Substitutions in a minibinder against a cyanobacterial HEPN domain-containing protein

Target sequence: MTAKSNLPEAWLAKAEADLQAAELLLNAANPLLDIVCYHAQQCAEKCLKGYLVAHSVPFKFVHELTYLTRLCAEQEPAFFELMDMASELQDYATGVRYPDDDLDEPTLREAQRAVNCAKEVRAFVMQRV

Starting binder sequence: DSERIELLFFIYDLFVKKQKRNRGSSRRVRAEIREAFFRVFRAALSGSGDPEDIRRRLRELAA

This is the structural model for those sequences.
């Protein structure tokens, strides 16, 4: 029996579930915008991990999208096209941990952007696995 | 086009260092850093600009 974490399609199926969760929460009457961004980030993370699994590239179990994107770019430099979105999405999902005079929570526009970034990362990866 | 690929990895490394130094900064400050680096990153990605000038500007941004 093959471990599912060794199957790119298992990672992509879970990524799709995260995207569906993000979209559902975004459209709720009282959206939890930080949770939307979290699931969008998780979608992108799992897509990148699915790519790395498909190419037998080991990776650390971390939540840093730019690290995963860099590993993908070592296999296929076209992944550098995702680096800007990966960094942006990572920031939305982790947020500013220290309260200061700025708001810590994402805006609606930021959450919408996060979902769009996740979709683009997913579409990019789906063409290459 | 290995020189351009090397430049892209160089930009990534400097950006990561800058972001680590700014983990406690506001989202706005971290977004400004991201915008500054990725403006140059996109120039390197498209092949425009002198690579040595790009490296110098990135070192100034990373300081």
């Amino acid at each position: 029996m093959t471990a599912k974490s060794n199957l790119p399609e298992a990672w992509l199926a879970k990524a799709e579930a995260d995207l569906q969760a993000a979209e559902l929460l975004l459209n709720a009457a009282n959206p939890l915008l930080d949770i939307v961004c979290y699931h969008a980030q998780q979608c992108a993370e799992k897509c990148l991990k699915g790519y790395l699994v498909a190419h037998s590239v080991p990776f650390k179990f971390v939540h840093e999208l730019t690290y995963l994107t860099r590993l993908c770019a070592e296999q296929e430099p076209a992944f550098f096209e995702l680096m800007d979105m990966a960094s942006e999405l990572q920031d939305y999902a982790t947020g500013v941990r220290y309260p200061d005079d700025d708001l810590d929570e994402p805006t609606l526009r930021e959450a919408q952007r996060a979902v769009n970034c996740a979709k683009e990362v997913r579409a990019f990866v789906m063409q290459r696995v | 086009d290995s020189e351009r690929i090397e430049l892209l990895f160089f930009i990534y490394d400097l950006f990561v260092k800058k972001q680590k130094r700014n983990r406690g900064s506001s989202r706005r400050v971290r977004a400004e850093i991201r915008e500054a680096f990725f403006r140059v990153f996109r120039a390197a990605l498209s092949g425009s600009g002198d690579p040595e000038d790009i490296r110098r500007r990135l070192r100034e941004l990373a300081a």

All structures and binding outcomes described here are computational predictions, and none comes from an assay.

Round 1. Once L8->F, S26->G and R28->A are in the binder, predicted affinity is lower than for the starting design, which remains the baseline. Originally, L8 in helix 1 rests against target F80, loop residue S26 lies against target D102, and R28 in helix 2 has no stable partner. The variant cannot be placed reliably on the target, so its contacts are unknown and no single substitution can be blamed.

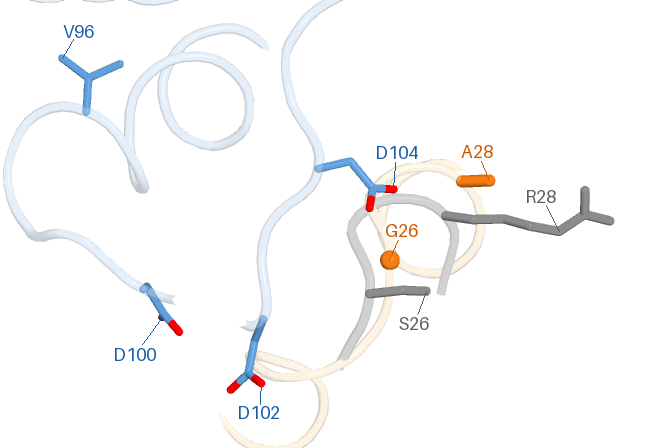
S26->G and R28->A near target V96, D100, D102 and D104, with old side chains in gray, new ones in orange and target residues in blue. Each close-up shows one of several predicted models, with close polar atoms joined by dashes; only those that persist from model to model count as bonds in the text.

Round 2. Predicted affinity following Y12->L turns out higher, and the variant becomes the baseline. The tyrosine, in helix 1, lies against target T66, R70 and M83, whereas the leucine meets target F80 and M83. Binder I5 and L45 also gain contact with target F80. A smaller, wholly nonpolar side chain may let both helices settle more closely around this hydrophobic patch.

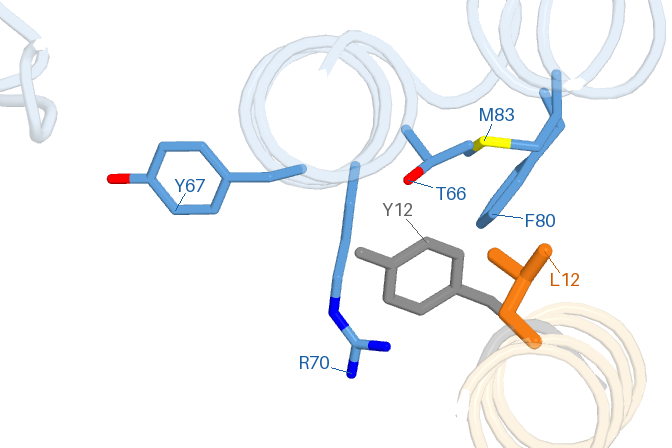
Y12->L with target T66, Y67, R70, F80 and M83.

Round 3. Bearing R28->Q, R30->I and R34->E in helix 2, the binder is predicted to bind much less strongly, and the baseline stands. Baseline R30 and R34 both form salt bridges with target D91, and R34 also lies along target S87 and E88. No dependable pose emerges for the variant. Removing these positive charges and putting a carboxylate beside an acidic surface is a plausible cause, although the substitutions are not tested separately.

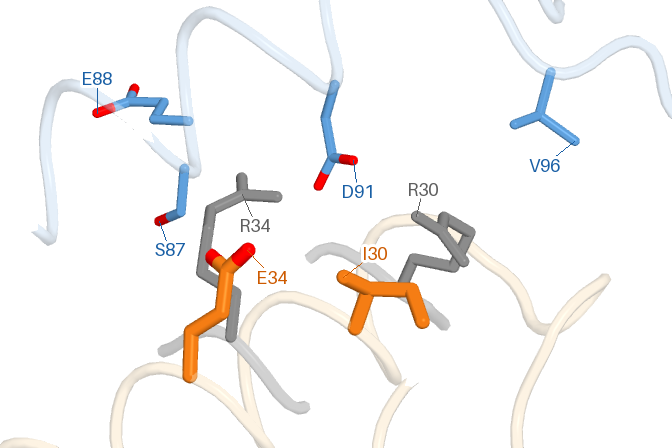
R34->E and R30->I laid onto the earlier design's pose, with target S87, E88, D91 and V96.

Round 4. All told, the F38->K variant is predicted to bind more weakly and is set aside. In helix 2, F38 covers target M83, D84 and S87. The lysine keeps the D84 contact and forms a salt bridge with target E88, but leaves the other two. Binder I5 and L12 both lose target F80, and L12 picks up target R70. The new charge pair apparently does not repay the lost nonpolar packing.

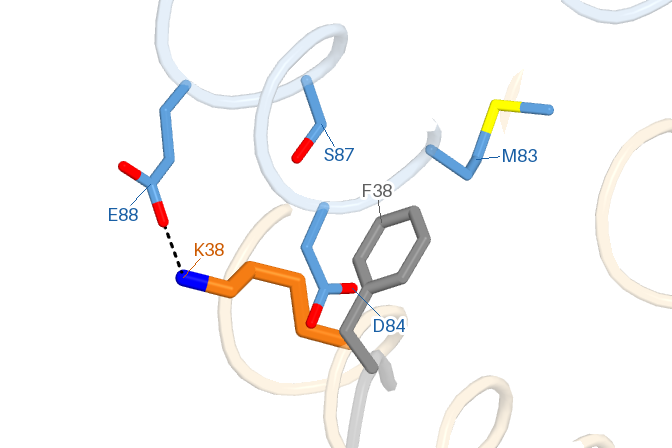
F38->K with target M83, D84, S87 and E88.

Round 5. With L12->N, R27->K and R28->K in the sequence, computed affinity is far lower, and none is kept. In the baseline, L12 sits on target F80 and M83, while R27, early in helix 2, lies against target D104 and hydrogen-bonds to its backbone. The variant's position on the target is uncertain. Asparagine may suit the hydrophobic patch poorly, and lysine may preserve arginine's charge without reproducing its hydrogen-bonding geometry.

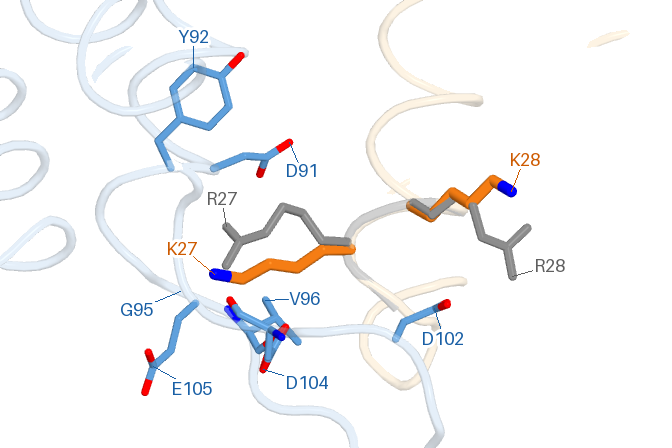
R27->K and R28->K laid onto the earlier design's pose, near target D91, Y92, D102, D104 and E105.

Round 6. Predicted affinity following D13->E, R27->M and F38->W turns out much lower, leaving the baseline unchanged. The substitutions affect the salt bridge from D13 in helix 1 to target R70, the hydrogen bond from R27 to the target D104 backbone, and the packing of F38 over target M83. Methionine cannot donate that hydrogen bond, and the other replacements add length or bulk. Without a trustworthy pose, their shares of the loss cannot be judged.

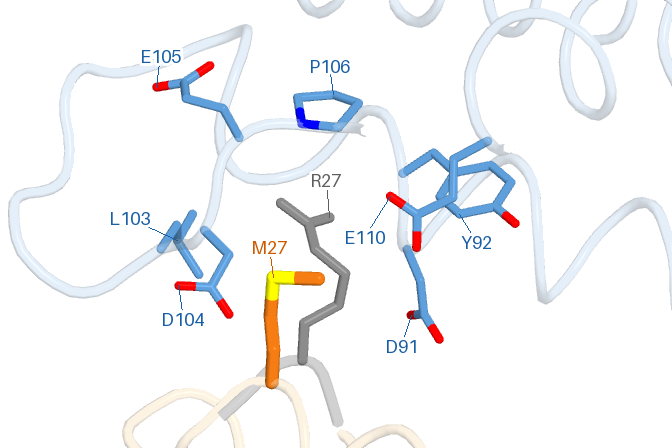
R27->M with target D91, Y92, D104, E105, P106 and E110.

Round 7. Bearing Q19->R, F38->M and V40->L, the binder is predicted to bind more strongly and becomes the baseline. In helix 1, Q19 only grazes target D91, whereas R19 forms a salt bridge with it. M38 keeps target M83 and D84 but gives up S87, and binder I5 loses target F80. Position 40 in helix 2 has no consistent target contact as either residue. The added charge pair or methionine's flexible nonpolar chain could help, but this round does not separate them.

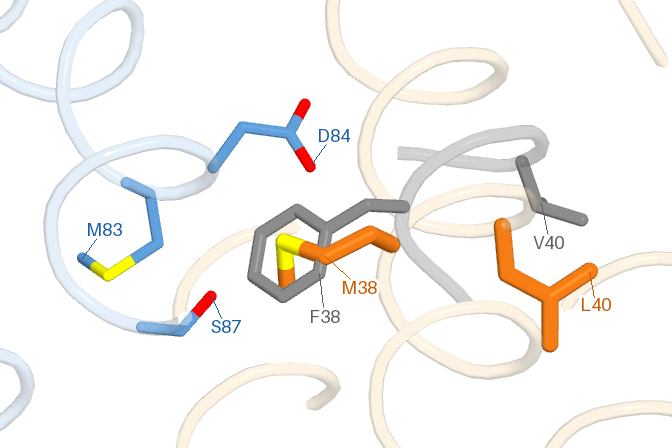
F38->M and V40->L near target M83, D84 and S87.

Round 8. Overall, the S48->T variant is predicted to bind about as well as the baseline, which is retained. Neither serine nor threonine at this loop position makes a lasting contact with the target, so the extra methyl group probably has little to act on.

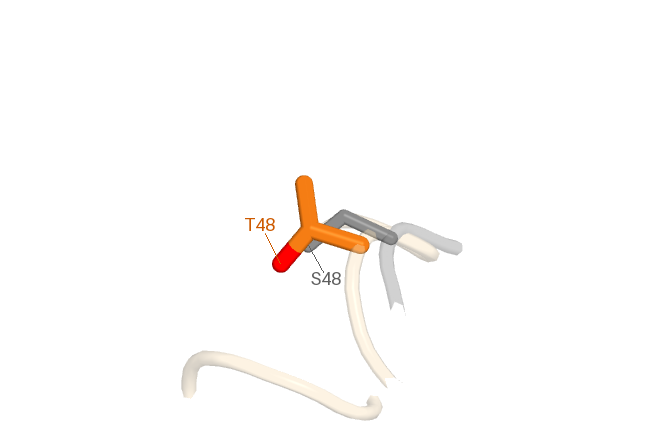
S48->T, with no target residue close enough to be drawn.

Round 9. Once R4->K, R19->Q and R23->A are in the sequence, predicted affinity is essentially unchanged, and the baseline stays. Position 4 in helix 1 and loop position 23 have no regular partners before or after. Restoring Q19 exchanges the salt bridge with target D91 for a hydrogen bond and packing with target T66. Binder I5, V16 and R34 gain packing on target F80, T66 and D91, respectively. The R19 salt bridge therefore seems replaceable, which cautions against crediting it with the gain in round 7.

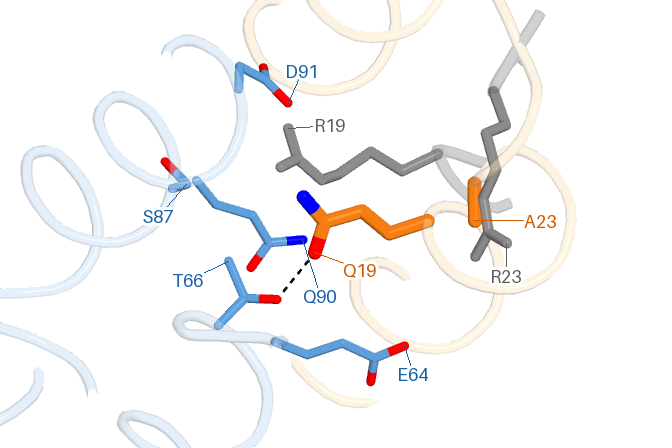
R19->Q and R23->A near target E64, T66, S87, Q90 and D91.

Round 10. Computed affinity following V16->S and F41->I turns out lower, and both are dropped. V16 in helix 1 only brushes target T66, and serine makes no persistent contact. In helix 2, F41 lies against target F80 and M83, which the shorter isoleucine scarcely reaches. Loss of the ring's packing is the likelier cause, although serine could also weaken the helix.

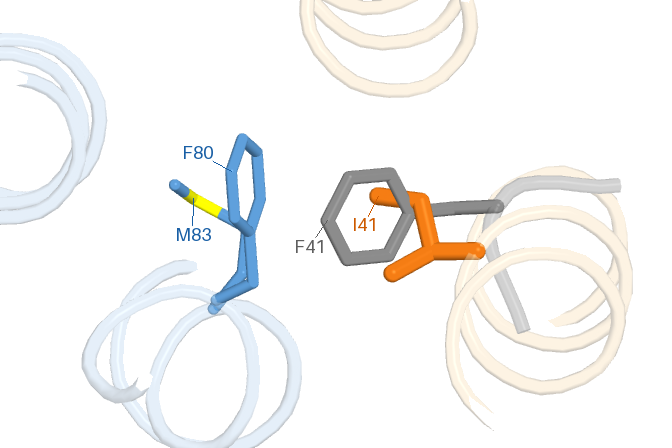
F41->I with target F80 and M83.

Round 11. Bearing D13->F, the binder is predicted to bind less strongly, so D13 is kept. The aspartate forms a salt bridge with target R70, while the phenylalanine finds no stable partner. A new contact between binder R27 and target P106 does not make up the difference. This isolated substitution suggests that the negative charge facing target R70 is useful.

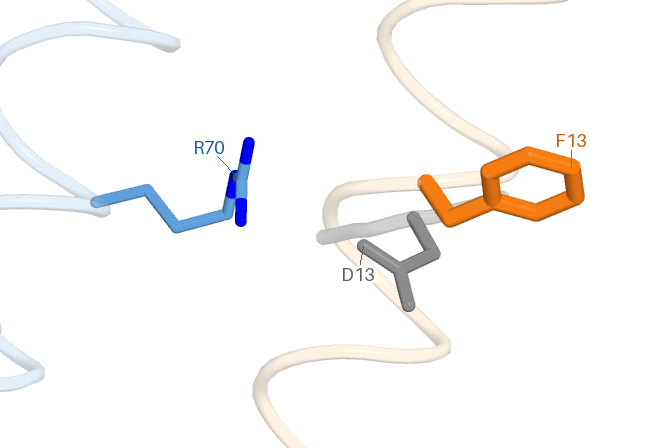
D13->F with target R70.

Round 12. All told, the variant with F9->N and F37->H is predicted to bind more strongly and is adopted as the baseline. F9 in helix 1 spreads over target R70, A73, E74 and F80. Asparagine touches only R70, but adds a hydrogen bond to it, and binder L12 loses target F80. Position 37 in helix 2 has no steady partner in either form. A polar group may suit target R70 better than a large ring does, though an indirect contribution from H37 cannot be excluded.

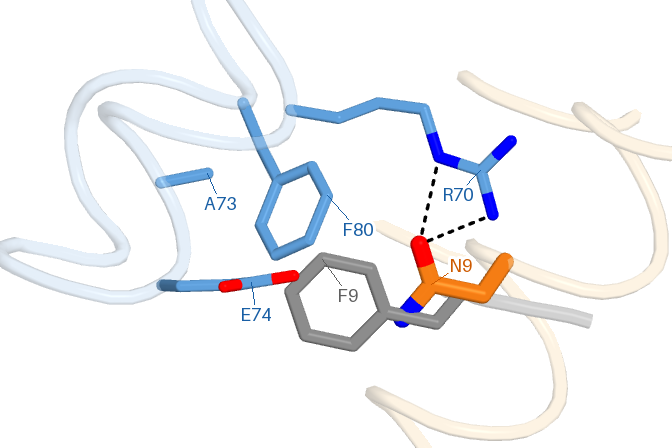
F9->N with target R70, A73, E74 and F80.

Round 13. Once F15->V is in the sequence, predicted affinity is far lower, and the baseline holds. F15 in helix 1 rests on target S87, while valine makes only marginal contact with target S87 and T66. Binder L12 and V16 gain contact with target T66, and V16 also with target E64. Meanwhile, binder N9 loses its hydrogen bond to target R70, and L45 loses target E81. These scattered changes suggest that the bulk of F15 helps set how the whole binder sits.

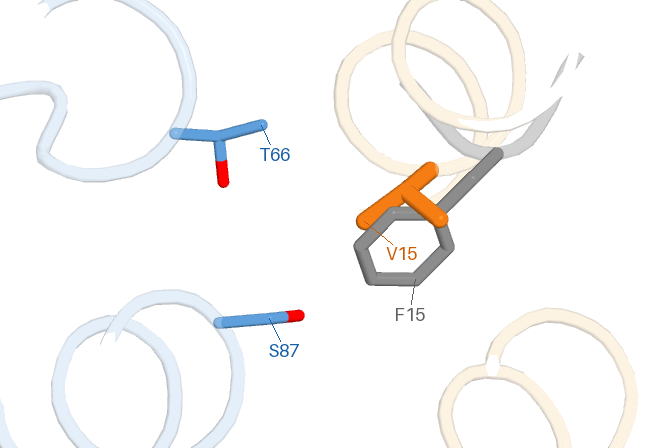
F15->V with target T66 and S87.

Round 14. Predicted affinity following I5->V, R30->A and L45->V turns out lower, and none is carried forward. Position 5 in helix 1 contacts target F80 as either residue, and position 30 only skims target D91 before and after. The clearest loss is in helix 2, where L45 lies against target F80 and E81 but valine hardly reaches them. Binder R42 gains packing on target D84. The shorter side chain at position 45 is a reasonable, unproven explanation.

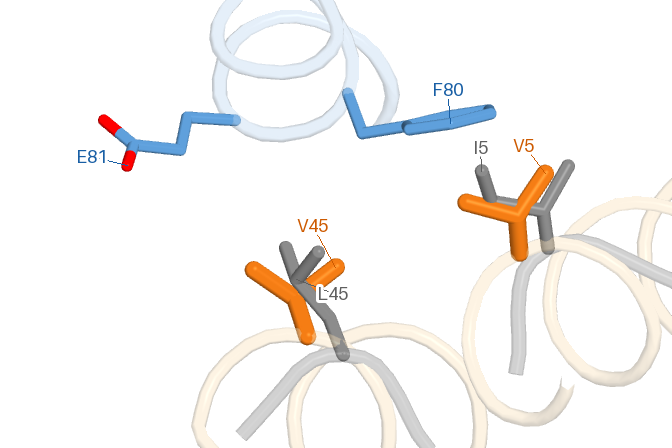
L45->V and I5->V with target F80 and E81.

Round 15. Bearing F15->M and R27->D, the binder is expected to bind much less strongly, and the baseline is retained. The substitutions remove the ring resting on target S87 and the arginine that bonds to the target D104 backbone. No reliable arrangement is found for the complex. Aspartate would probably be repelled by target D104 and E105, but round 13 shows that replacing F15 alone can also be costly.

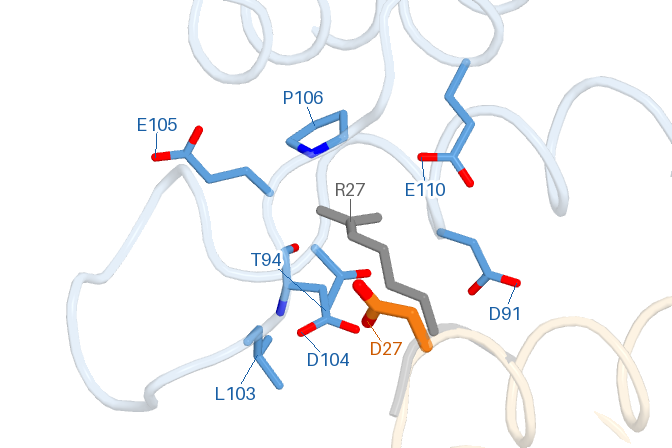
R27->D laid onto the earlier design's pose, with target D91, D104, E105, P106 and E110.

Round 16. Taken together, L12->V, R34->H and M38->I give much weaker predicted binding and are discarded. Baseline L12 contacts target R70 and M83, M38 contacts target M83 and D84, and R34 lies along target S87 and E88 while pairing with D91. The variant has no well-defined pose. Histidine is shorter than arginine and mostly uncharged, and valine and isoleucine branch close to the backbone, so each could disturb the fit.

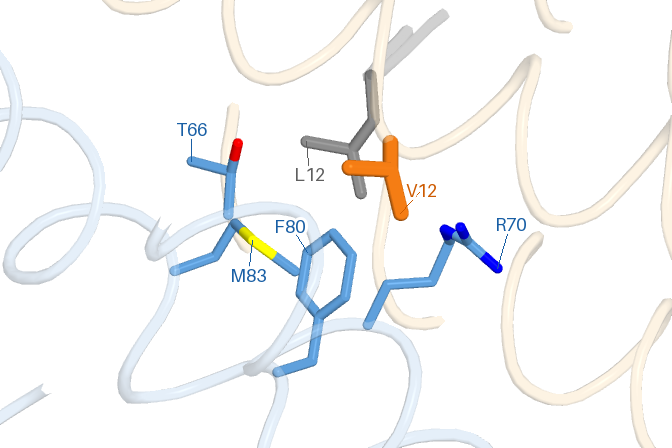
L12->V with target T66, R70, F80 and M83.

Round 17. With L12->P, F41->H and R42->Q in place, computed affinity is far lower, and the baseline is unchanged. Baseline L12 and F41 both contact target M83, F41 also meets target F80, and R42 in helix 2 forms a salt bridge with target D84. The variant cannot be positioned with any certainty. Proline may disrupt helix 1, histidine brings polarity to the hydrophobic patch, and glutamine lacks the charge to pair with target D84. Any of these could contribute.

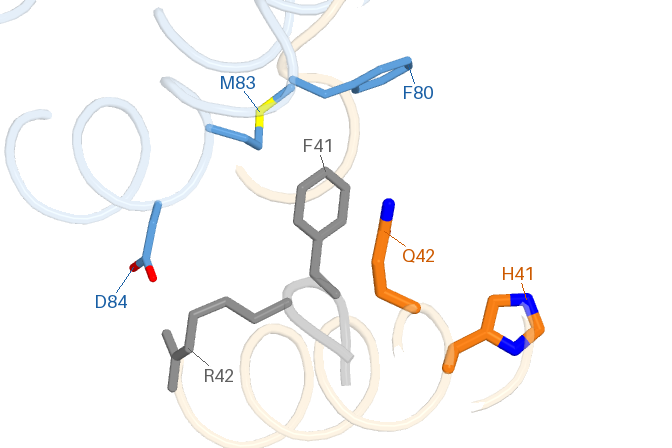
F41->H and R42->Q laid onto the earlier design's pose, with target F80, M83 and D84.

Round 18. Predicted affinity following E3->A and A31->R turns out about the same, and the baseline is kept. Position 3 in helix 1 has no consistent contact either way. In helix 2, A31 also lacks a partner, and the arginine only just reaches target D91. Binder L12 regains target F80, while R27 loses its hydrogen bond to the target D104 backbone. Extra positive charge without a firm pairing appears to offer little.

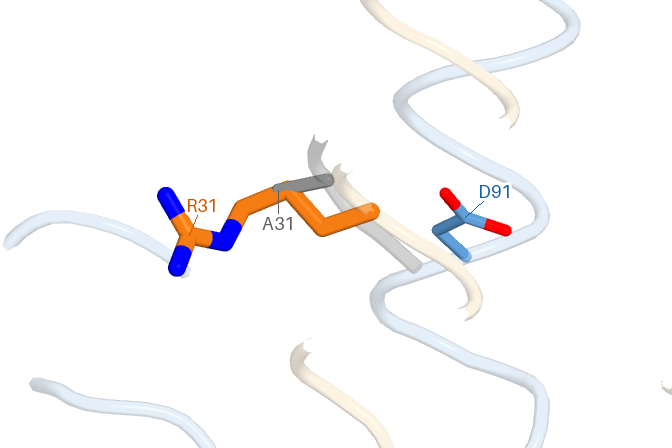
A31->R with target D91.

The best design overall is the baseline from round 12, which carries F9->N, Y12->L, Q19->R, F37->H, F38->M and V40->L. It is predicted to bind far more strongly than the starting design, and its interface is modelled with confidence.

Final binder sequence: DSERIELLNFILDLFVKKRKRNRGSSRRVRAEIREAHMRLFRAALSGSGDPEDIRRRLRELAA

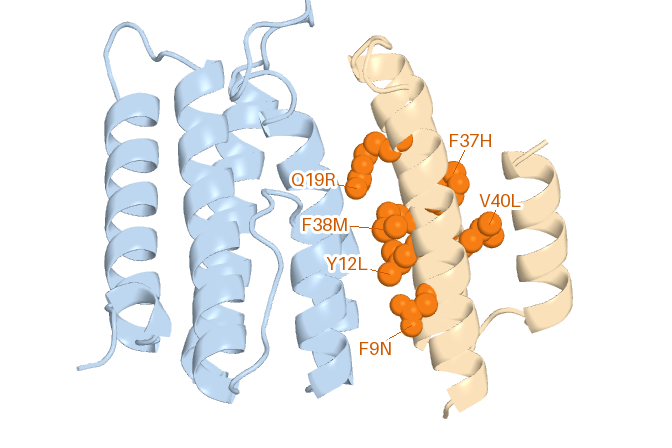
The whole final complex, with the target in pale blue, the binder in pale orange and side chains that differ from the start as orange spheres.

Against this target, the predictions favor a nonpolar surface over target F80 and M83, supplied by binder I5, L8, L12, M38, F41 and L45. Leucine is preferred to tyrosine at position 12, and methionine or phenylalanine serves at position 38, where lysine is unfavorable. Variants that shorten F41 or L45 fare worse, though always alongside other substitutions. The large ring of F15 against target S87 has stronger support, since valine there causes a large predicted loss by itself.

Around that surface, the predictions favor complementary polar groups. Target R70 takes a salt bridge from binder D13 and a hydrogen bond from N9. The acidic target residues D84 and D91 pair with binder R42 and R34, and binder R27 bonds to the target D104 backbone. Every variant replacing one of these arginines has much weaker predicted binding, although none isolates the effect. Position 19 appears to accept arginine or glutamine, either of which can hydrogen-bond to target T66. The changes to avoid are smaller or charged residues on the nonpolar face, loss of F15 or the D13 charge, and probably acidic residues facing target D91 or D104.